Reading a minibinder interface on TusB

The target is TusB, a sulfur transfer complex subunit from Gallibacterium.

Target sequence: MFYTLSHHHYDPQQLQALIANIIEQDALLCWQDGVLLPIKYPTIFQPISHYYLLENDVVARDLLSYFSTQQTNFSLITLADLVKLTEEYHPQIGL

The starting binder is a 65-residue miniprotein: SEEDAELVVRYARRHLKPGGPPPPLFLALLDEVGTEEGLRILERSDDPEKRAVASEALRIYRENQ

This is the structural model for those sequences.
């Protein structure tokens, strides 16, 4: 599954349930306003083995220095990388 | 940018089914890149498949304004 989170707010119980059910065959992307979610809910994102942030959305919100000093279980990716991930993980689930 | 529009077309070619509803991720991708002018340029491509996919992406973009 390819899960994408584009909003700055989700029900914390639903968000935690999603992350607890992520397996090796799944991928998680935070993009658009969703790049704020690891900042807003750091304890929910801490146990995930790996997730993605769209670099353009991080830079646009002036968050690059924050992510360089906080969590290390993520990768910043380009739009080209995002499109490639949609070809490797399926189905796509936008939340 | 035209590069971002190329990525939109690559996604649409693989995931957009004729006569089906656009995937929610496709709608979010169109909002992220805001590439109407890039799609208009690709509508005039020498590649007929690229033209067709760009035209469909542009129609969906305009319907979701």
């Amino acid at each position: 599954m390819f899960y994408t989170l584009s909003h700055h707010h989700y029900d914390p119980q639903q968000l935690q349930a999603l992350i607890a059910n992520i397996i090796e065959q799944d991928a998680l992307l935070c993009w658009q306003d969703g790049v704020l979610l690891p900042i807003k809910y750091p304890t929910i994102f801490q146990p995930i083995s790996h997730y993605y942030l769209l670099e353009n959305d991080v830079v646009a919100r002036d968050l690059l220095s924050y992510f360089s000093t906080q969590q290390t279980n993520f990768s910043l990716i380009t739009l080209a990388d995002l499109v490639k991930l949609t070809e490797e993980y399926h189905p796509q689930i936008g939340l | 940018s035209e590069e971002d529009a190329e990525l939109v077309v690559r996604y649409a070619r693989r995931h957009l089914k004729p006569g089906g509803p656009p995937p929610p991720l496709f709608l979010a991708l169109l909002d992220e890149v805001g590439t109407e002018e890039g799609l208009r340029i690709l509508e005039r491509s020498d590649d007929p498949e690229k033209r067709a996919v760009a035209s469909e992406a542009l129609r969906i973009y305009r319907e979701n304004q």

The site combines target helix residues, including L79, V83, T86 and E87, with strand and loop residues such as L54, Q92 and W31. The binder meets it with its first two helices. All structures and binding changes here are computed predictions, and none is confirmed by measurement. Each trial modifies the incumbent, meaning the best design so far, and is compared with it. Substitutions are always in the binder.

Trial 1 changes R to M at position 10, in the first helix, where arginine rests against target V83 and forms a salt bridge with E87. In a word, the prediction is worse, and by a wide margin. No reliable bound arrangement emerges. Methionine keeps a long, greasy chain but has no charge, so losing the salt bridge is the likely cause.

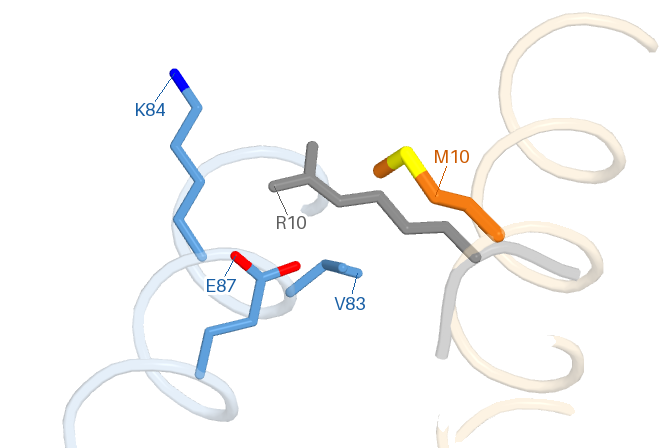
R to M at position 10 near target V83, K84 and E87, with the old side chain gray, the new one orange and target residues blue. Only one of the repeated predictions is pictured each time, with dashes for its possible hydrogen bonds; the text counts only contacts that most of the models share.

Trial 2 changes Y to F at position 11 and E to M at position 32. The first-helix tyrosine touches target T86 and hydrogen-bonds to Q92; the second-helix glutamate lies against target W31 and L54, near the like-charged D57. Here the pair sharply lowers predicted binding, and the model cannot place the binder confidently. Both substitutions remove polar groups, and either could be responsible.

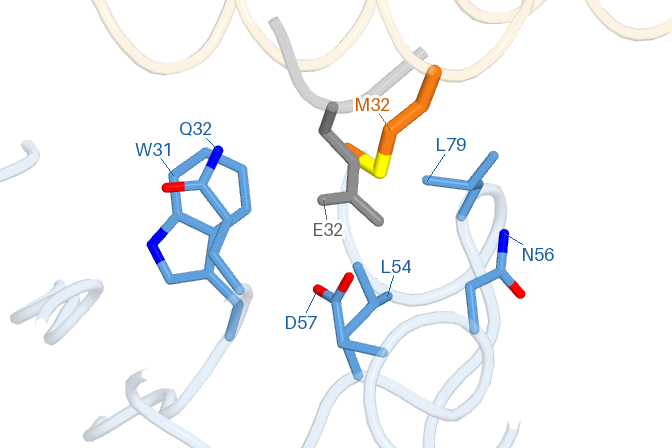
E to M at position 32, with target W31, L54 and D57.

Trial 3 changes L to F at position 25, in the second helix, where leucine contacts target F2, W31 and Q92. Once phenylalanine is introduced, the modelled interaction strengthens, and this design becomes the incumbent. The ring leaves F2, keeps W31 and Q92, and reaches T4, L82 and T86. It probably fills this largely nonpolar patch better, enough to offset hydrogen bonds that binder H15 loses to target T86 and Q92.

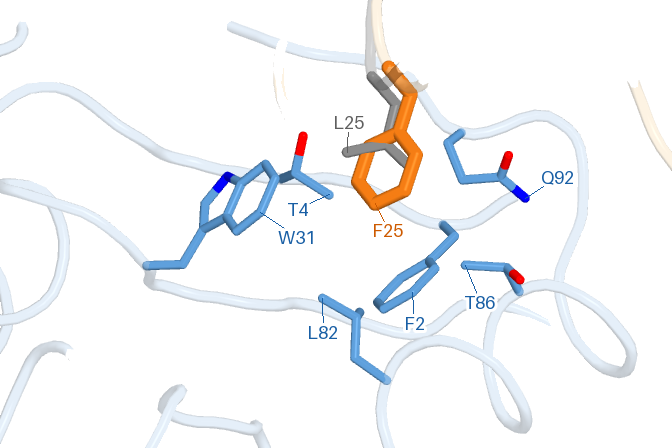
L to F at position 25, with target T4, W31, L82, T86 and Q92.

Trial 4 changes R to E at position 14, a first-helix residue lying against target E87, and E to M at position 32, beside target W31, L54 and D57. The predicted call is greatly reduced binding, with no trustworthy model of the complex. A new negative charge could repel E87, but the accompanying methionine prevents a clean attribution.

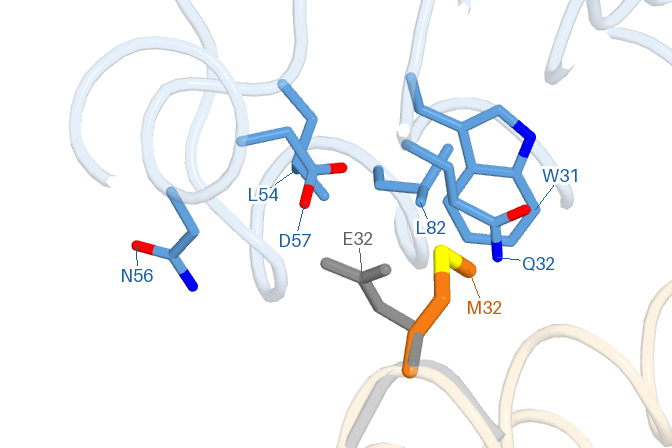
E to M at position 32, overlaid on the earlier pose near target W31, L54 and D57.

Trial 5 changes L to A at position 29, in the second helix, where leucine only grazes target W31 and L79. The computed outcome is a strongly destabilized complex with no dependable geometry. Such light contacts do not explain so large a loss; perhaps the leucine also supports the binder's own helix packing.

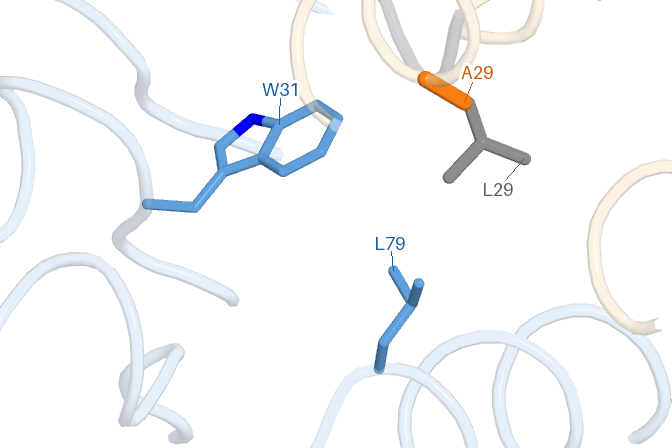
L to A at position 29, overlaid on the earlier pose near target W31 and L79.

Trial 6 changes H to Q at position 15, a first-helix contact with target T86, and E to V at position 32, next to target W31, L54 and D57. The predicted verdict is much worse, and the binder's placement becomes uncertain. Glutamine gives up a ring, while valine is short and poorly suited to helices, so either may contribute.

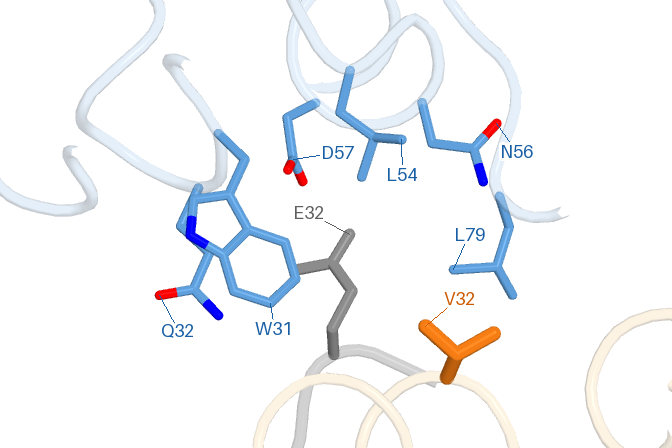
E to V at position 32, overlaid on the earlier pose near target W31, L54 and D57.

Trial 7 changes A to F at position 28, where the second helix sits against target W31. Here the substitution lowers predicted binding steeply, leaving no convincing docked structure. An alanine that already touches the target suggests a close approach, with little room for a ring.

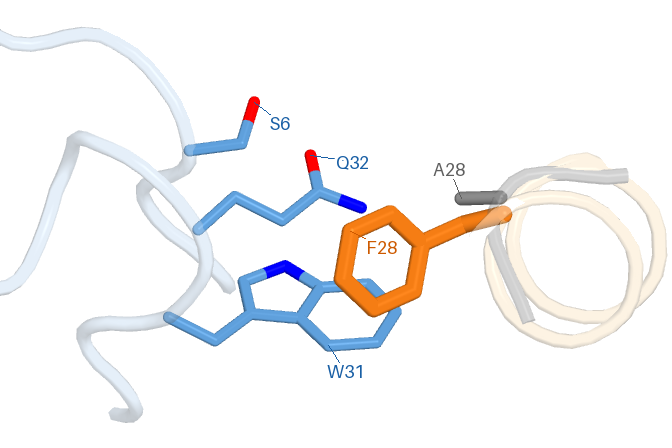
A to F at position 28, overlaid on the earlier pose near target S6, W31 and Q32.

Trial 8 changes Y to W at position 11 and H to Y at position 15. Both old residues touch target T86, and the tyrosine also contacts and hydrogen-bonds to Q92. With both introduced, the interaction is predicted to strengthen, and the pair carries forward. Binder W11 retains the T86 contact and the bond to Q92. Binder Y15 touches T86 and H90 and hydrogen-bonds to the T86 backbone, while binder F25 loses target L82. The longer reach at position 15 may help, though this trial cannot divide the credit.

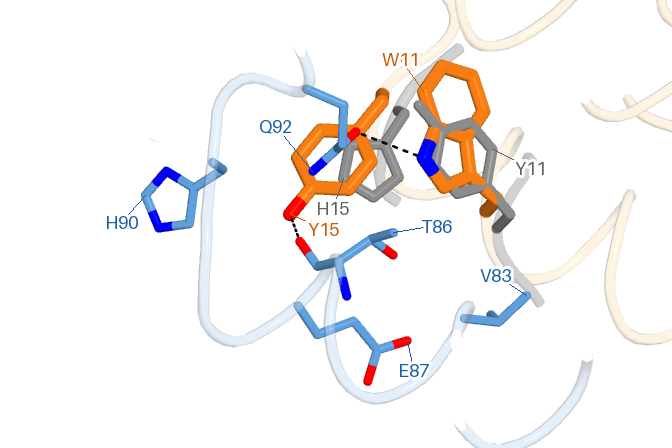
Y to W at position 11 and H to Y at position 15, with target T86, H90 and Q92.

Trial 9 changes E to Y at position 32, where glutamate still touches target W31 and L54 near D57. The prediction is a large reduction in binding. Yet the tyrosine keeps those contacts, adds target Q32, D57 and L79, and hydrogen-bonds to D57 in place of a charge repulsion. These favorable-looking contacts do not explain the result.

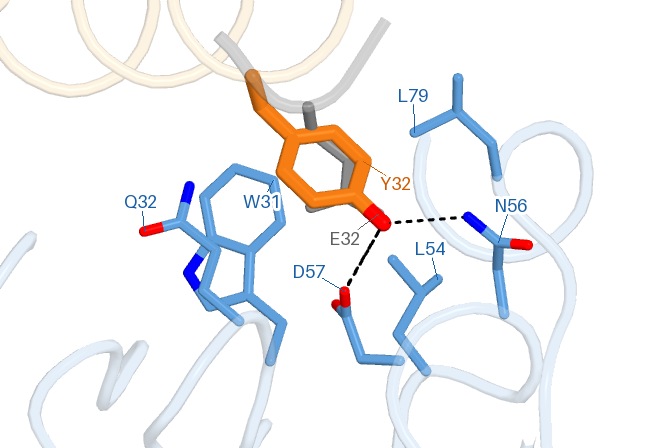
E to Y at position 32, with target W31, Q32, L54, D57 and L79.

Trial 10 changes F to Y at position 25, whose ring contacts target T4, W31, T86 and Q92. The substitution severely destabilizes the modelled complex, and no bound position can be assigned with confidence. The only addition is a hydroxyl, which may be crowded or buried without a good partner.

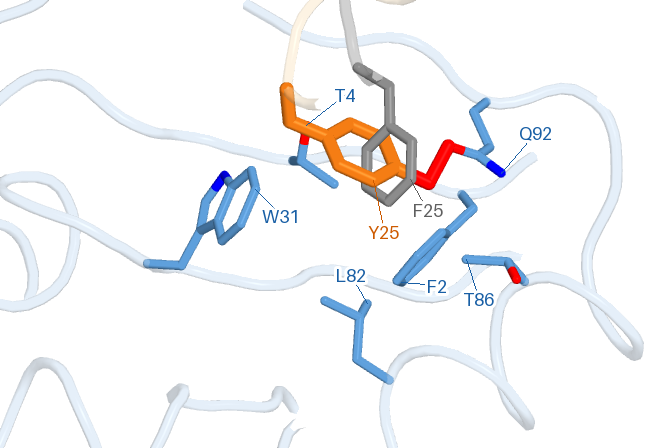
F to Y at position 25, with target T4, W31, T86 and Q92.

Trial 11 changes D to K at position 4, a first-helix contact with target L79, and R to M at position 10, the partner of target V83 and E87. In short, the prediction is far worse, without a credible binding arrangement. The methionine did comparable damage alone in trial 1, so little can be learned about the lysine.

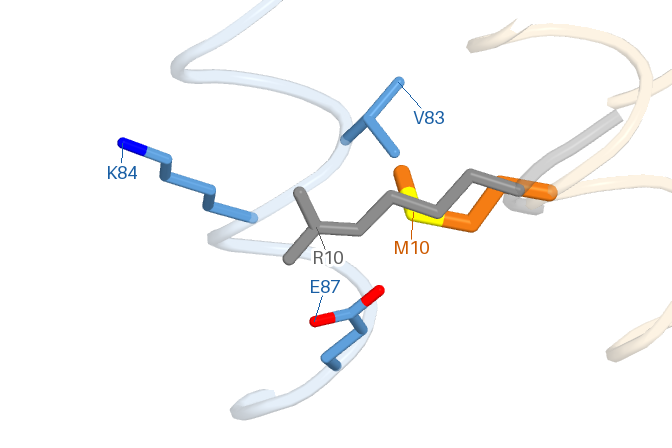
R to M at position 10, overlaid on the earlier pose near target V83, K84 and E87.

Trial 12 changes W to Y at position 11 and E to Y at position 32. The tryptophan touches target T86 and hydrogen-bonds to Q92; the glutamate meets target W31 and L54 near D57. Here the pair raises predicted binding and gives a new incumbent. Binder Y11 keeps the tryptophan's interactions and regains packing against Q92. Binder Y32 spreads across target W31, Q32, L54, D57 and L79, hydrogen-bonding to N56 and D57. Elsewhere, binder F25 trades target T86 for L82, binder A28 loses a backbone hydrogen bond to target Q32, and binder L29 leaves target W31.

This design differs from that of trial 9 only at position 11, so the value of Y32 depends on its context. Perhaps the smaller ring at 11 lets the helices settle where Y32 fits well.

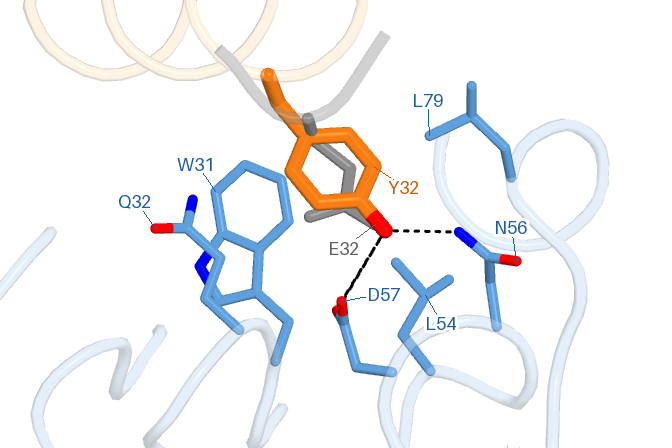
E to Y at position 32, with target W31, L54, N56, D57 and L79.

Trial 13 changes L to V at position 7, a first-helix residue against target L79, A80 and V83, and A to D at position 28, against target W31. Once these are introduced, the modelled interaction weakens. Both new residues keep the same partners, while binder Y11 gains target V83 and binder R10 now touches the like-charged target K84. That repulsion, looser packing by valine, or a charge beside W31 could each contribute.

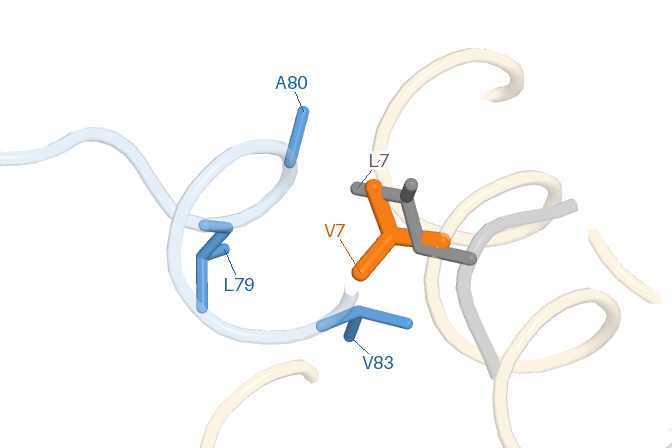
L to V at position 7, with target L79, A80 and V83.

Trial 14 changes Y to N at position 15 and F to Y at position 25. The old tyrosine contacts target T86 and H90 and bonds to the T86 backbone; the phenylalanine contacts target T4, W31, L82 and Q92. The predicted call is much weaker binding, with the docking unresolved. Tyrosine at 25 was already costly alone, which obscures the asparagine's effect.

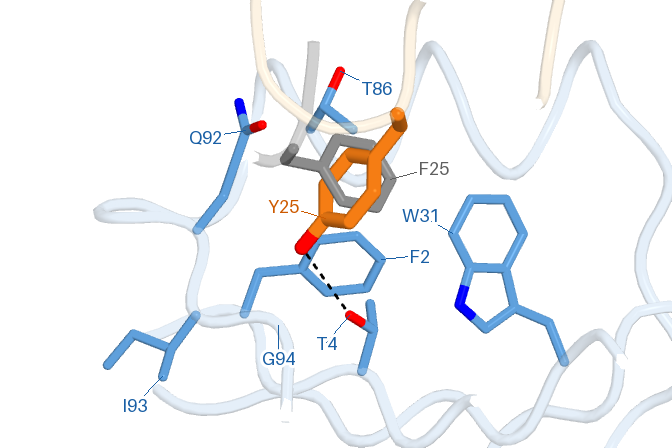
F to Y at position 25, with target T4, W31, T86 and Q92.

Trial 15 changes F to L at position 25, removing the ring that meets target T4, W31, L82 and Q92. The computed outcome is a greatly destabilized complex. Leucine touches target F2, T4 and W31 but misses L82 and Q92. Binder Y15 and P24 pick up interactions with target Q92, yet binder L7, Y11 and Y15 lose packing against target V83, Q92 and H90, respectively. The phenylalanine apparently helps seat the neighboring helix too.

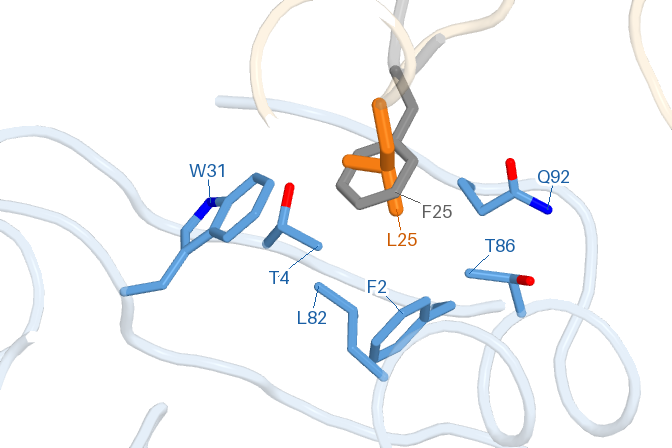
F to L at position 25, with target F2, T4, W31, L82 and Q92.

Trial 16 changes L to F at position 7, against target L79, A80 and V83, and F to L at position 25, against target T4, W31, L82 and Q92. The predicted verdict is far worse, and the binder finds no well-supported position. Leucine at 25 could account for this alone, leaving the ring at 7 unjudged.

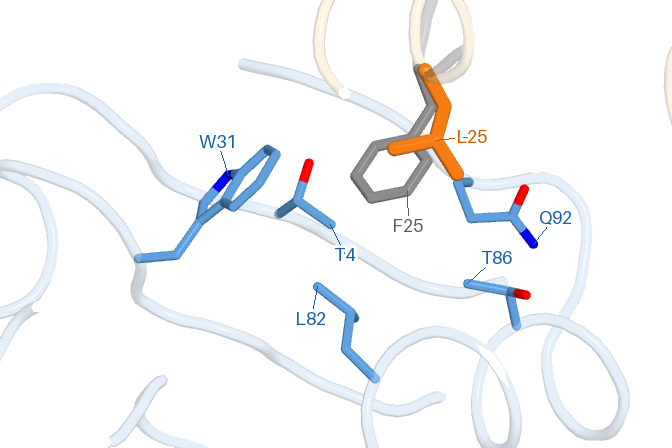
F to L at position 25, overlaid on the earlier pose near target T4, W31, L82 and Q92.

Trial 17 changes L to W at position 7 and F to Y at position 25, replacing those same contacts around target L79 and W31. Here predicted binding drops heavily, with no reliable structure to inspect. Tryptophan may crowd the target helix, but the hydroxyl at 25 is explanation enough.

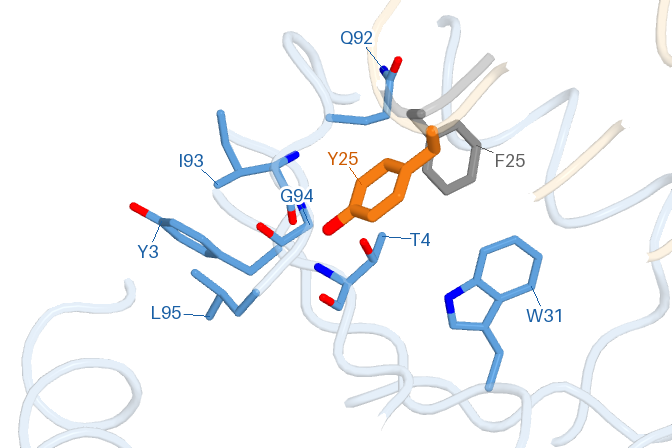
F to Y at position 25, overlaid on the earlier pose near target T4, W31 and Q92.

Trial 18 changes R to N at position 14, where arginine lies against target E87. With asparagine introduced, the modelled interaction persists about unaltered, and the incumbent stays. The amide hydrogen-bonds to E87, suggesting that a neutral polar partner suffices here.

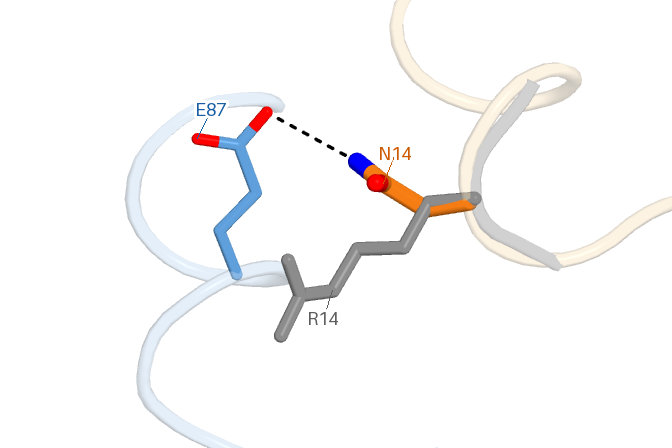
R to N at position 14, with target E87.

Trial 19 changes Y to L at position 15, where tyrosine touches target T86 and H90 and hydrogen-bonds to the T86 backbone. The prediction is greatly reduced binding. Leucine merely brushes target Q92, and a new hydrogen bond from binder R14 to target T86 does not compensate. The position seems to need tyrosine's reach and hydroxyl.

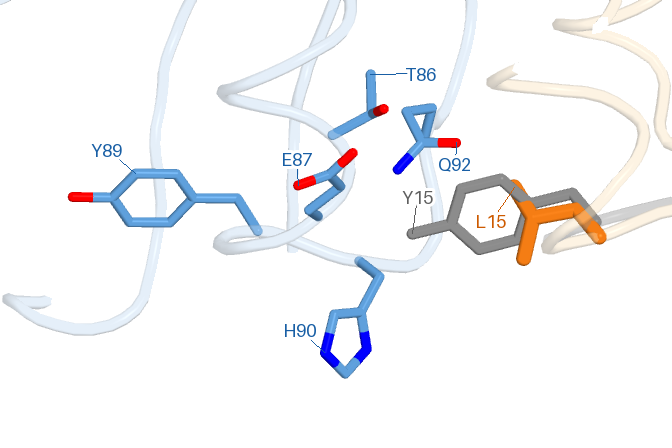
Y to L at position 15, with target T86, H90 and Q92.

The best design overall comes from trial 12 and carries H to Y at position 15, L to F at position 25 and E to Y at position 32. It is predicted to bind far better than the starting design, through a confidently modelled interface.

Final sequence: SEEDAELVVRYARRYLKPGGPPPPFFLALLDYVGTEEGLRILERSDDPEKRAVASEALRIYRENQ

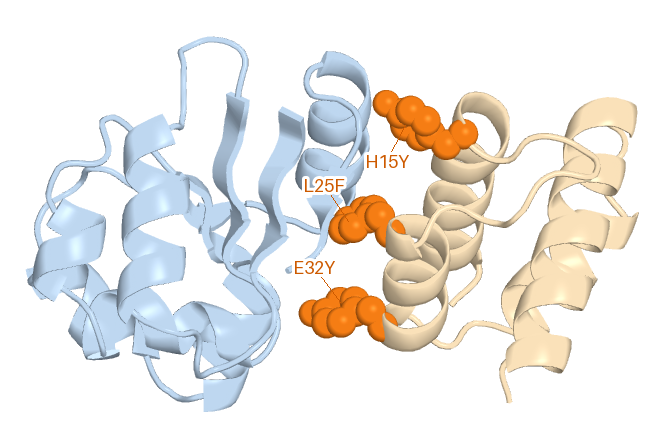
The whole final complex, with the target pale blue, the binder pale orange and side chains that differ from the start as orange spheres.

On the binder's first helix, the predictions favor arginine at 10 to pair with target E87, and tyrosines at 11 and 15 to combine packing with hydrogen bonds to target Q92 and the T86 backbone. Leucine at 7 covers target L79, A80 and V83, although no alternative is tested alone. Position 14 accepts either arginine or asparagine.

On the second helix, they favor phenylalanine at 25 against target T4, W31, L82 and Q92, a small alanine at 28 against W31, and leucine retained at 29. Tyrosine at 32 suits the mixed surface of target W31, L54, N56 and D57 when position 11 is also tyrosine. The predictions argue against methionine at 10, leucine at 15, leucine or tyrosine at 25, a bulky ring at 28, alanine at 29, and combining tryptophan at 11 with tyrosine at 32.